# Substitutions in a minibinder against a DUF4332 protein

The target is a DUF4332 domain-containing protein from *Prochlorococcus*.

Target sequence: MNNKSLLKDLPKNFYQEEKILISNNIKTWDSLLSISDEEINHLIYGSLGSVRNLKRLKCIAYFICTLDIQLNEAALLMHSGLISNKAISRLTPQELVQKTGRFERILRTGRIPIIDLKKAHFLIEKAKKTLLDLPKSY

Starting minibinder sequence: SENLSPEETENIRIANTIARKILNVDSPEDYEKFIKEISKILGKPEEEVKKYFPEEFVKDAKSALKDPDALFIALDVLQERVWKAKN

Modelled complex:
Amino acid sequence: MNNKSLLKDLPKNFYQEEKILISNNIKTWDSLLSISDEEINHLIYGSLGSVRNLKRLKCIAYFICTLDIQLNEAALLMHSGLISNKAISRLTPQELVQKTGRFERILRTGRIPIIDLKKAHFLIEKAKKTLLDLPKSY
Amino acid sequence: SENLSPEETENIRIANTIARKILNVDSPEDYEKFIKEISKILGKPEEEVKKYFPEEFVKDAKSALKDPDALFIALDVLQERVWKAKN
């Protein structure tokens, strides 16, 4: 897994957060994943960025790094209300497709969902694997 | 946490409702109707709602929601504007 992918191509909504991260030498998704909530609060204090937006970017970083997926796929998971591999691991492939395809159906775009049943099965199994690989610290 | 808070879950639900309504805004009359509807949904005065959802933004968001390369950007922006309007 290459966790050193560059932070780039962010939605315009994250412009302030991107500038803050780059100016503090946080330039990769894995480095963003490593910062704490306290460090997030420190980085944002007195700036135009938002704690909420940095936490959303950290969620995206988590999915990119642990599921080895692209920015748009990670963002789709988050915008569908899925913010952890545990939440994903509890779903059937059909439920994951339904949750992540909701916008295309509601908006009647006619487009093929980004996450189909085969991809959903893969993501769920990968999410389960990440939970088994976590060190037991308590 | 492993799950979204109830507050964030509600924010997503509201943003999705607004996205669907944006697709139906085809005229200045539709825009004024949209503002009245969002004012009721958010519990905010129409003038405040117009600050977060000006007519030019609604037009741009409608275009972005129809574009597969811009859809998730548009949804992210909508979720942020709903959050800011409520908080």
């Amino acid at each position: 897994m290459n966790n050193k992918s560059l932070l780039k191509d962010l939605p315009k909504n994250f412009y302030q957060e991107e500038k803050i991260l780059i100016s503090n030498n946080i330039k990769t998704w894995d480095s963003l994943l490593s910062i704490s909530d306290e460090e997030i609060n420190h980085l944002i204090y007195g700036s135009l960025g938002s704690v909420r937006n940095l936490k959303r970017l950290k969620c995206i970083a988590y999915f990119i790094c642990t599921l080895d997926i692209q920015l748009n796929e990670a963002a789709l998971l988050m915008h569908s209300g899925l913010i952890s591999n545990k939440a994903i691991s509890r779903l059937t492939p059909q439920e994951l497709v339904q949750k992540t395809g909701r916008f295309e159906r509601i908006l009647r775009t006619g487009r093929i969902p980004i996450i189909d049943l085969k991809k959903a099965h893969f993501l769920i199994e990968k999410a389960k694997k990440t939970l088994l690989d976590l060190p037991k610290s308590y | 946490s492993e799950n979204l808070s109830p507050e964030e879950t509600e924010n997503i639900r509201i943003a999705n409702t607004i996205a669907r309504k944006i697709l139906n805004v085809d005229s200045p009359e539709d825009y004024e109707k949209f503002i009245k509807e969002i004012s009721k949904i958010l519990g905010k005065p129409e003038e405040e709602v117009k600050k977060y959802f000006p007519e030019e933004f609604v037009k741009d968001a409608k275009s972005a929601l129809k574009d597969p390369d811009a859809l998730f950007i548009a949804l992210d922006v909508l979720q942020e504007r709903v959050w800011k309007a409520k908080n």

All structures and binding outcomes here are predictions from a modelled interface, not measurements.

## Step 1: Trp83Thr

Trp83, in binder helix 5, becomes a small, polar threonine. The starting design, our first reference, cannot be placed reliably on the target, so its contacts are unknown. Predicted binding after Trp83Thr is reduced. The variant also lacks a dependable pose, leaving no contacts to explain the result, and Trp83 stays.

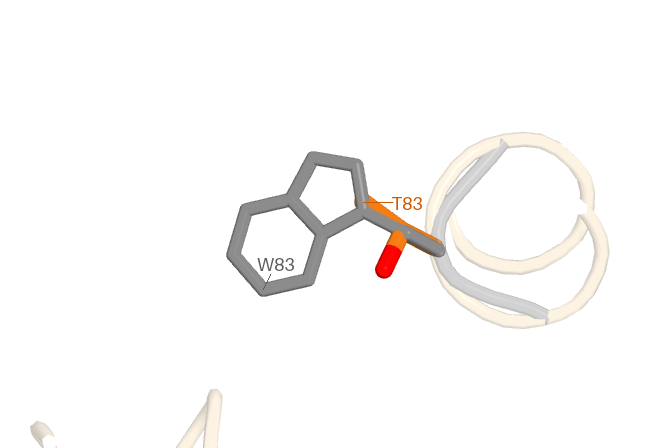
Trp83Thr, with the old binder laid onto the new pose, the old side chain gray and the new one orange; target residues, otherwise blue, are too distant to appear. Only one of the repeated predictions is pictured each time, with dashes for its possible hydrogen bonds; the text counts only contacts that most of the models share.

## Step 2: Arg20Ile

Arg20 in binder helix 1, also without assignable contacts, becomes isoleucine. Incorporating Arg20Ile is predicted to boost affinity, and the variant becomes the reference. The binder now takes a defined pose, with Ile20 against target Arg102, Phe103 and Ile106. A hydrophobic side chain probably suits this patch, whereas arginine would bring a second positive charge near Arg102.

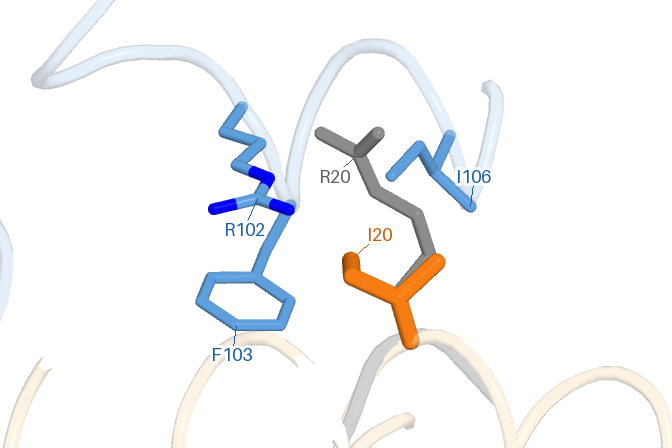
Arg20Ile beside target Arg102, Phe103 and Ile106, with the old binder laid onto the new pose.

## Step 3: Ile12Val

Ile12, in binder helix 1, rests against target His79; valine is one carbon smaller. The variant's predicted affinity is far lower than the reference's, and Ile12 is retained. No reliable pose remains, which suggests that the reach of isoleucine helps seat the helix.

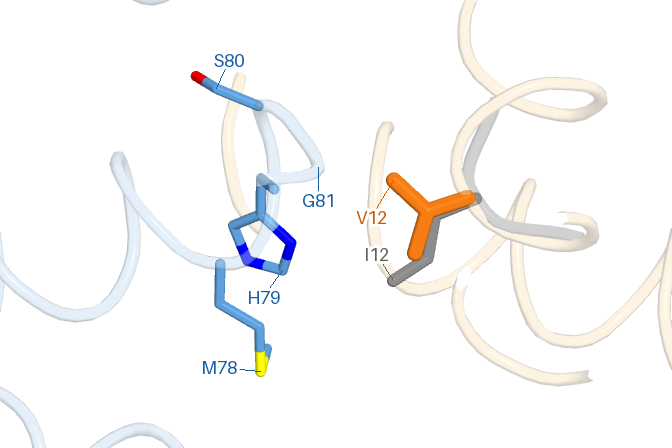
Ile12Val with target Met78, His79, Ser80 and Gly81.

## Step 4: Trp83Glu

Binder Trp83, which now lies against target Arg52, becomes glutamate. Judged against the reference, Trp83Glu confers greatly improved predicted binding and is carried forward with Arg20Ile.

Glu83 keeps the packing and adds a salt bridge to Arg52. Binder Asp76 gains a salt bridge and a backbone hydrogen bond to the same arginine, and binder Glu80 packs against it. Some contacts of binder Asn3 and Leu4 disappear, as does the bridge from binder Glu8 to Arg52. Surrounding the arginine with acidic groups from helix 5 probably outweighs these losses.

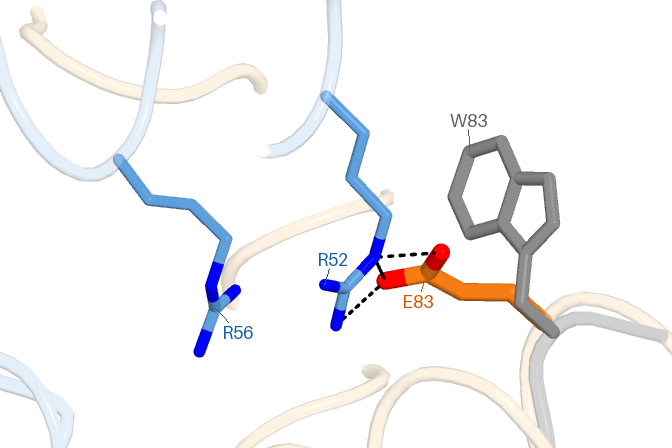
Trp83Glu with target Arg52 and Arg56.

## Step 5: Glu83Asp

Binder Glu83, paired with target Arg52, is shortened to aspartate. Modelled binding after Glu83Asp is reduced, so glutamate stays. Asp83 makes no lasting target contact, and binder Glu80 also leaves Arg52. The charge apparently needs a side chain long enough to deliver it.

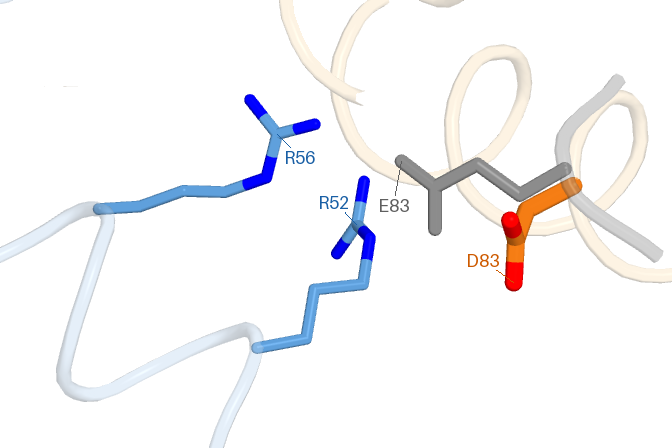
Glu83Asp with target Arg52 and Arg56.

## Step 6: Asp26Lys

Asp26, in a binder loop with no persistent target contact, becomes lysine. This charge reversal is expected to leave affinity about the same, and the reference stands. Lys26 does not engage the target either, which probably explains the tolerance.

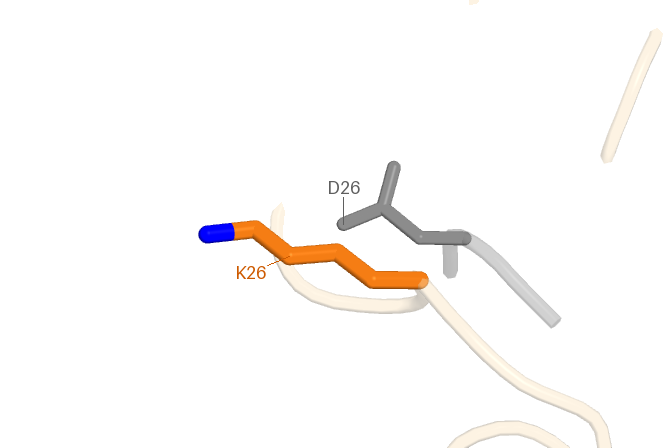
Asp26Lys, with no target residue near enough to draw.

## Step 7: Glu8Tyr

Glu8, in binder helix 1, forms a salt bridge with target Lys55 and is replaced by tyrosine. Predicted affinity is far lower than for the reference, so Glu8 stays. Tyr8 hydrogen-bonds to target Arg56 and lies against Arg56 and Ile83. Nearby contacts rearrange, with binder Asn3 losing target Tyr62 and Ile83. The new contacts seem not to repay the lost charge pair and the disturbance from a bulky ring.

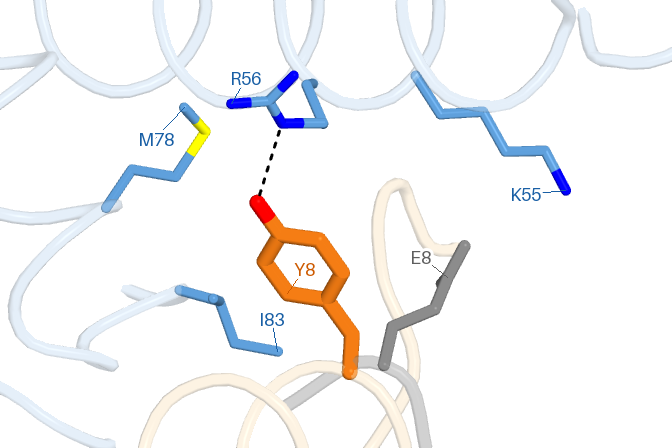
Glu8Tyr with target Lys55, Arg56, Met78 and Ile83.

## Step 8: Ile20Val

Binder Ile20, which touches target Arg102, Phe103 and Ile106, is trimmed to valine. Against the reference, Ile20Val confers essentially no change in predicted binding and is not adopted. Val20 loses Arg102 but keeps Phe103 and Ile106, suggesting that the hydrophobic contacts matter most here.

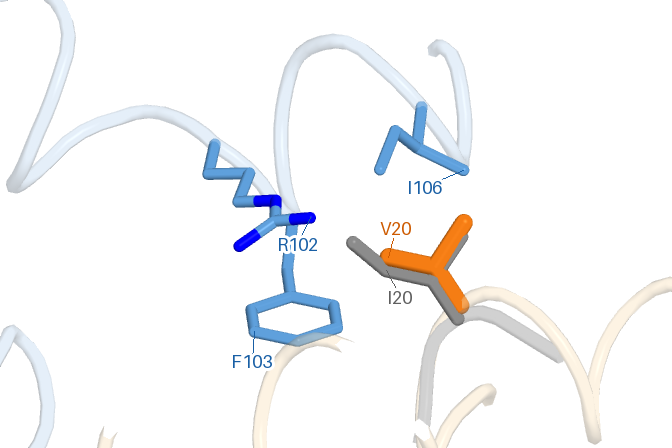
Ile20Val with target Arg102, Phe103 and Ile106.

## Step 9: Asp76Glu

Asp76, in binder helix 5, forms salt bridges with target Arg52 and Arg56 and hydrogen-bonds to target Asn13 and, through its backbone, Arg52. After it is lengthened to glutamate, computed binding is sharply reduced, and Asp76 stays.

Glu76 keeps both bridges but trades those hydrogen bonds for contact with target His79. Binder Gln79 loses its own bond to that histidine, and binder Phe72 shifts from target Leu76 toward Pro11 and Phe14. The extra length probably upsets a closely fitted polar network.

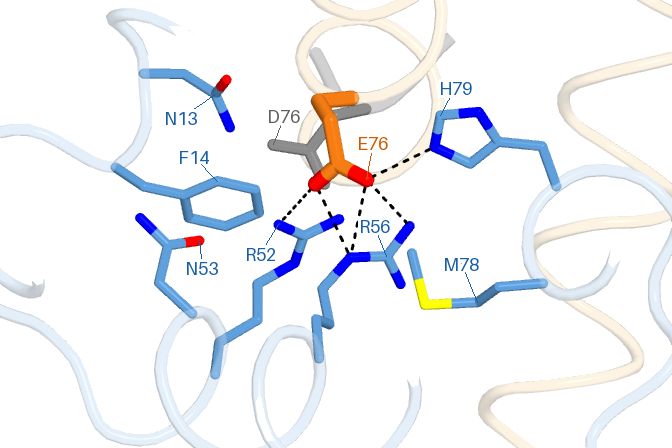
Asp76Glu with nearby target residues, including Asn13, Arg52, Arg56 and His79.

## Step 10: Ile12Leu

Binder Ile12, against target His79, becomes its isomer leucine. Incorporating Ile12Leu is predicted to reduce affinity greatly, and the reference is kept. Leu12 touches target Met78 as well as His79, but binder Asn3, Leu71 and Gln79 lose interactions with target Ile83, Phe103 and His79, respectively. Together with the valine result, this suggests that both length and branching matter at this site.

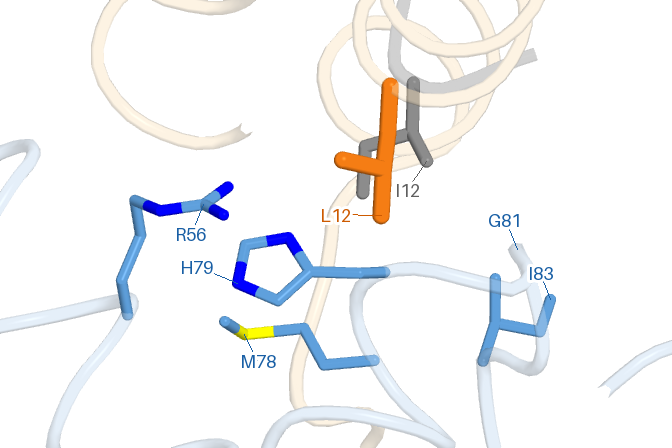
Ile12Leu with target Arg56, Met78, His79, Gly81 and Ile83.

## Step 11: Asn16Ser

Asn16, in binder helix 1, hydrogen-bonds to the backbone of target His79 and is changed to serine. The variant's predicted affinity is lower than the reference's, so Asn16 remains. Ser16 bonds to target Arg102 instead. Serine is probably too short to reach the backbone, and a flexible arginine may be a poorer anchor.

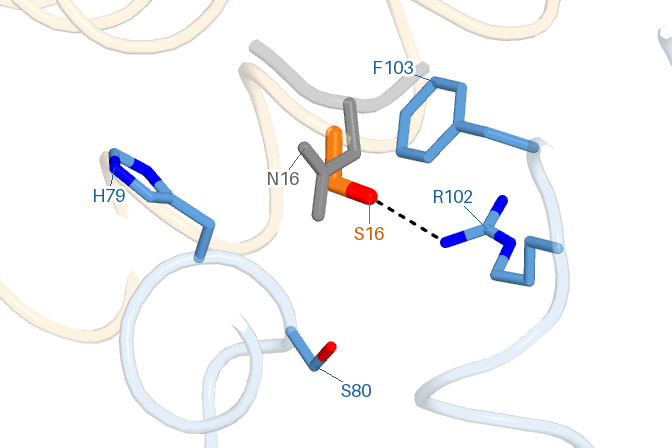
Asn16Ser with target His79, Ser80, Arg102 and Phe103.

## Step 12: Glu83Tyr

Binder Glu83, which both packs and pairs with target Arg52, becomes tyrosine. Judged against the reference, Glu83Tyr confers much weaker modelled binding and is set aside. Tyr83 lies against Arg52 without a salt bridge, and binder Asp76 loses its backbone bond to that residue. The resemblance to tryptophan suggests that aromatic packing cannot replace the charge.

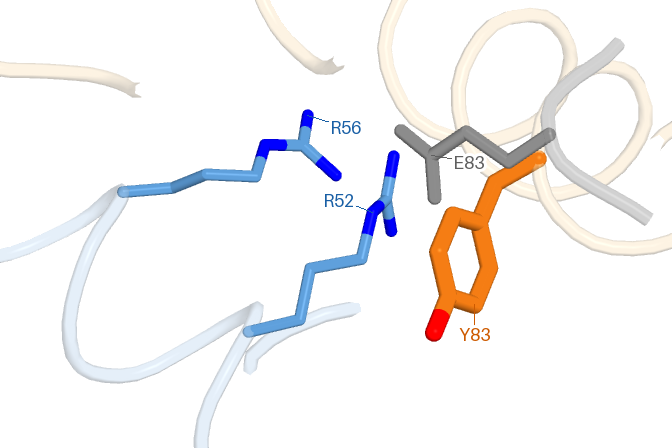
Glu83Tyr with target Arg52 and Arg56.

## Step 13: Leu23Phe

Leu23, in binder helix 1, contacts target Leu107 and is enlarged to phenylalanine. Predicted binding after Leu23Phe is about unchanged, and leucine stays. The ring spans target Phe103, Ile106 and Leu107, but binder Ile20 loses Phe103 and binder Asp76 loses its backbone bond to target Arg52. Gains and losses may simply cancel.

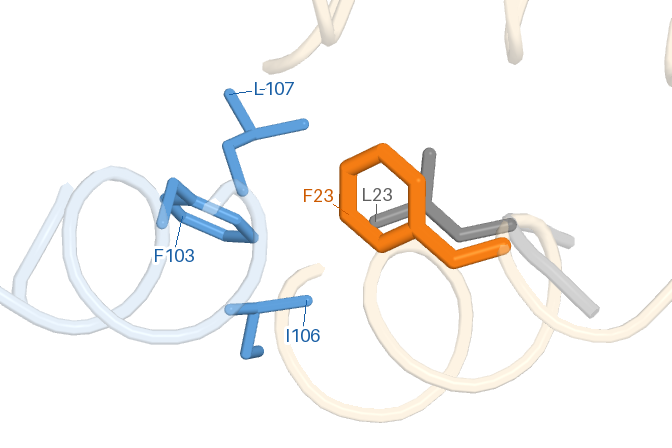
Leu23Phe with target Phe103, Ile106 and Leu107.

## Step 14: Thr9Gly

Thr9, in binder helix 1, sits against target Ile83; glycine removes its side chain. Incorporating Thr9Gly is predicted to raise affinity, and the variant becomes the reference. Gly9 only grazes target Gly81 and Ile83, but binder Leu4 now reaches target Arg56, and binder Ile12 adds target Met78 and Gly81. Although glycine usually destabilizes a helix, here it may let neighbouring residues settle closer to the target.

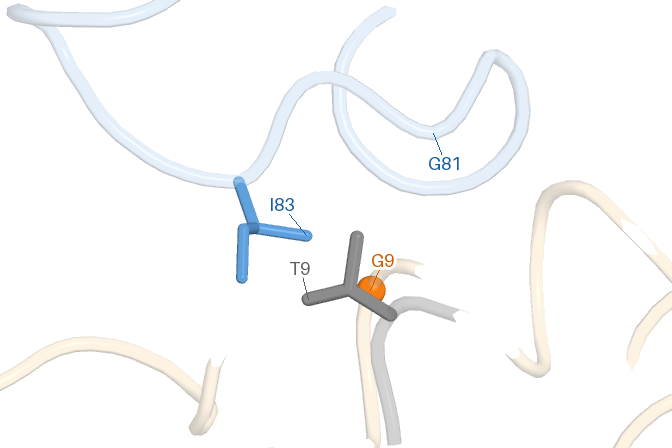
Thr9Gly with target Gly81 and Ile83.

## Step 15: Asp76Gly

Binder Asp76, which engages target Asn13, Arg52 and Arg56, becomes glycine. Computed affinity is far lower than for the reference, and aspartate is retained. Gly76 offers only a backbone hydrogen bond to Arg52, while binder Glu83 gains a bridge to Arg56 but stops packing against Arg52. Read alongside Asp76Glu, this points to a need for a precisely placed carboxylate.

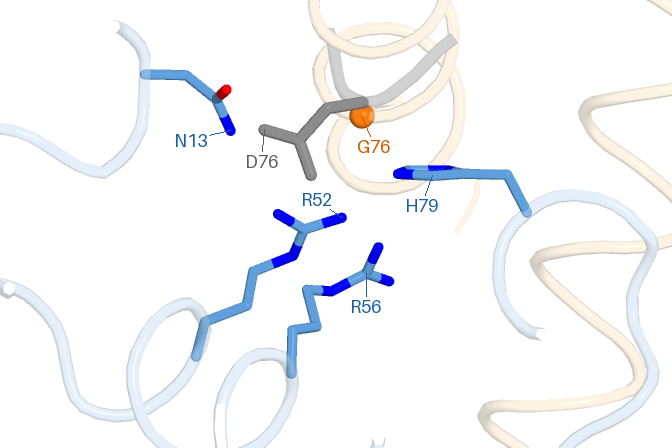
Asp76Gly with target Asn13, Arg52, Arg56 and His79.

## Step 16: Gln79Lys

Gln79, in binder helix 5, hydrogen-bonds to target Arg56 and His79 and is replaced by lysine. Relative to the reference, Gln79Lys confers greatly diminished predicted binding, so Gln79 stays. The variant has no trustworthy pose to inspect. A likely cause is that charged lysine cannot accept hydrogen bonds and would be repelled by Arg56.

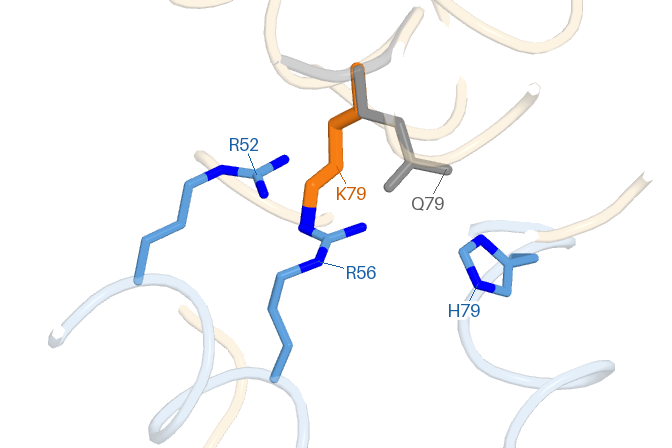
Gln79Lys, with the variant laid onto the earlier design's pose, beside target Arg52, Arg56 and His79.

## Thr9Gly + Arg20Ile + Trp83Glu

The best design overall carries Thr9Gly + Arg20Ile + Trp83Glu. It is predicted to bind far better than the start, and its interface is modelled with confidence.

Final sequence: SENLSPEEGENIRIANTIAIKILNVDSPEDYEKFIKEISKILGKPEEEVKKYFPEEFVKDAKSALKDPDALFIALDVLQERVEKAKN

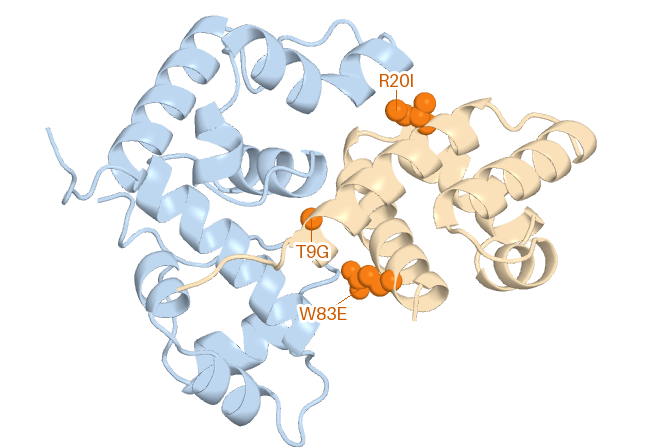
The final complex, with the target pale blue, the binder pale orange and the side chains that differ from the start as orange spheres.

## What the target wants from a binder

At target Arg52 and Arg56, the predictions favor acidic and neutral polar partners on binder helix 5: a short aspartate at 76, glutamine at 79 and a longer glutamate at 83. At target Phe103, Ile106 and Leu107, they favor hydrophobic side chains with more freedom in size: isoleucine or valine at binder position 20, and leucine or phenylalanine at 23. Binder Ala19, Leu71 and Leu75 also cover Phe103, while Leu4 and Phe72 pack elsewhere on the target, although none of these is varied here.

Along target Met78 to Ile83, the predictions favor a close fit from binder helix 1, with glycine at 9, isoleucine at 12 and asparagine at 16. They disfavor aromatic rings in place of glutamate at binder positions 8 and 83, positive charge at 20 and 79, and even conservative changes of length or branching at 12, 76 and 83.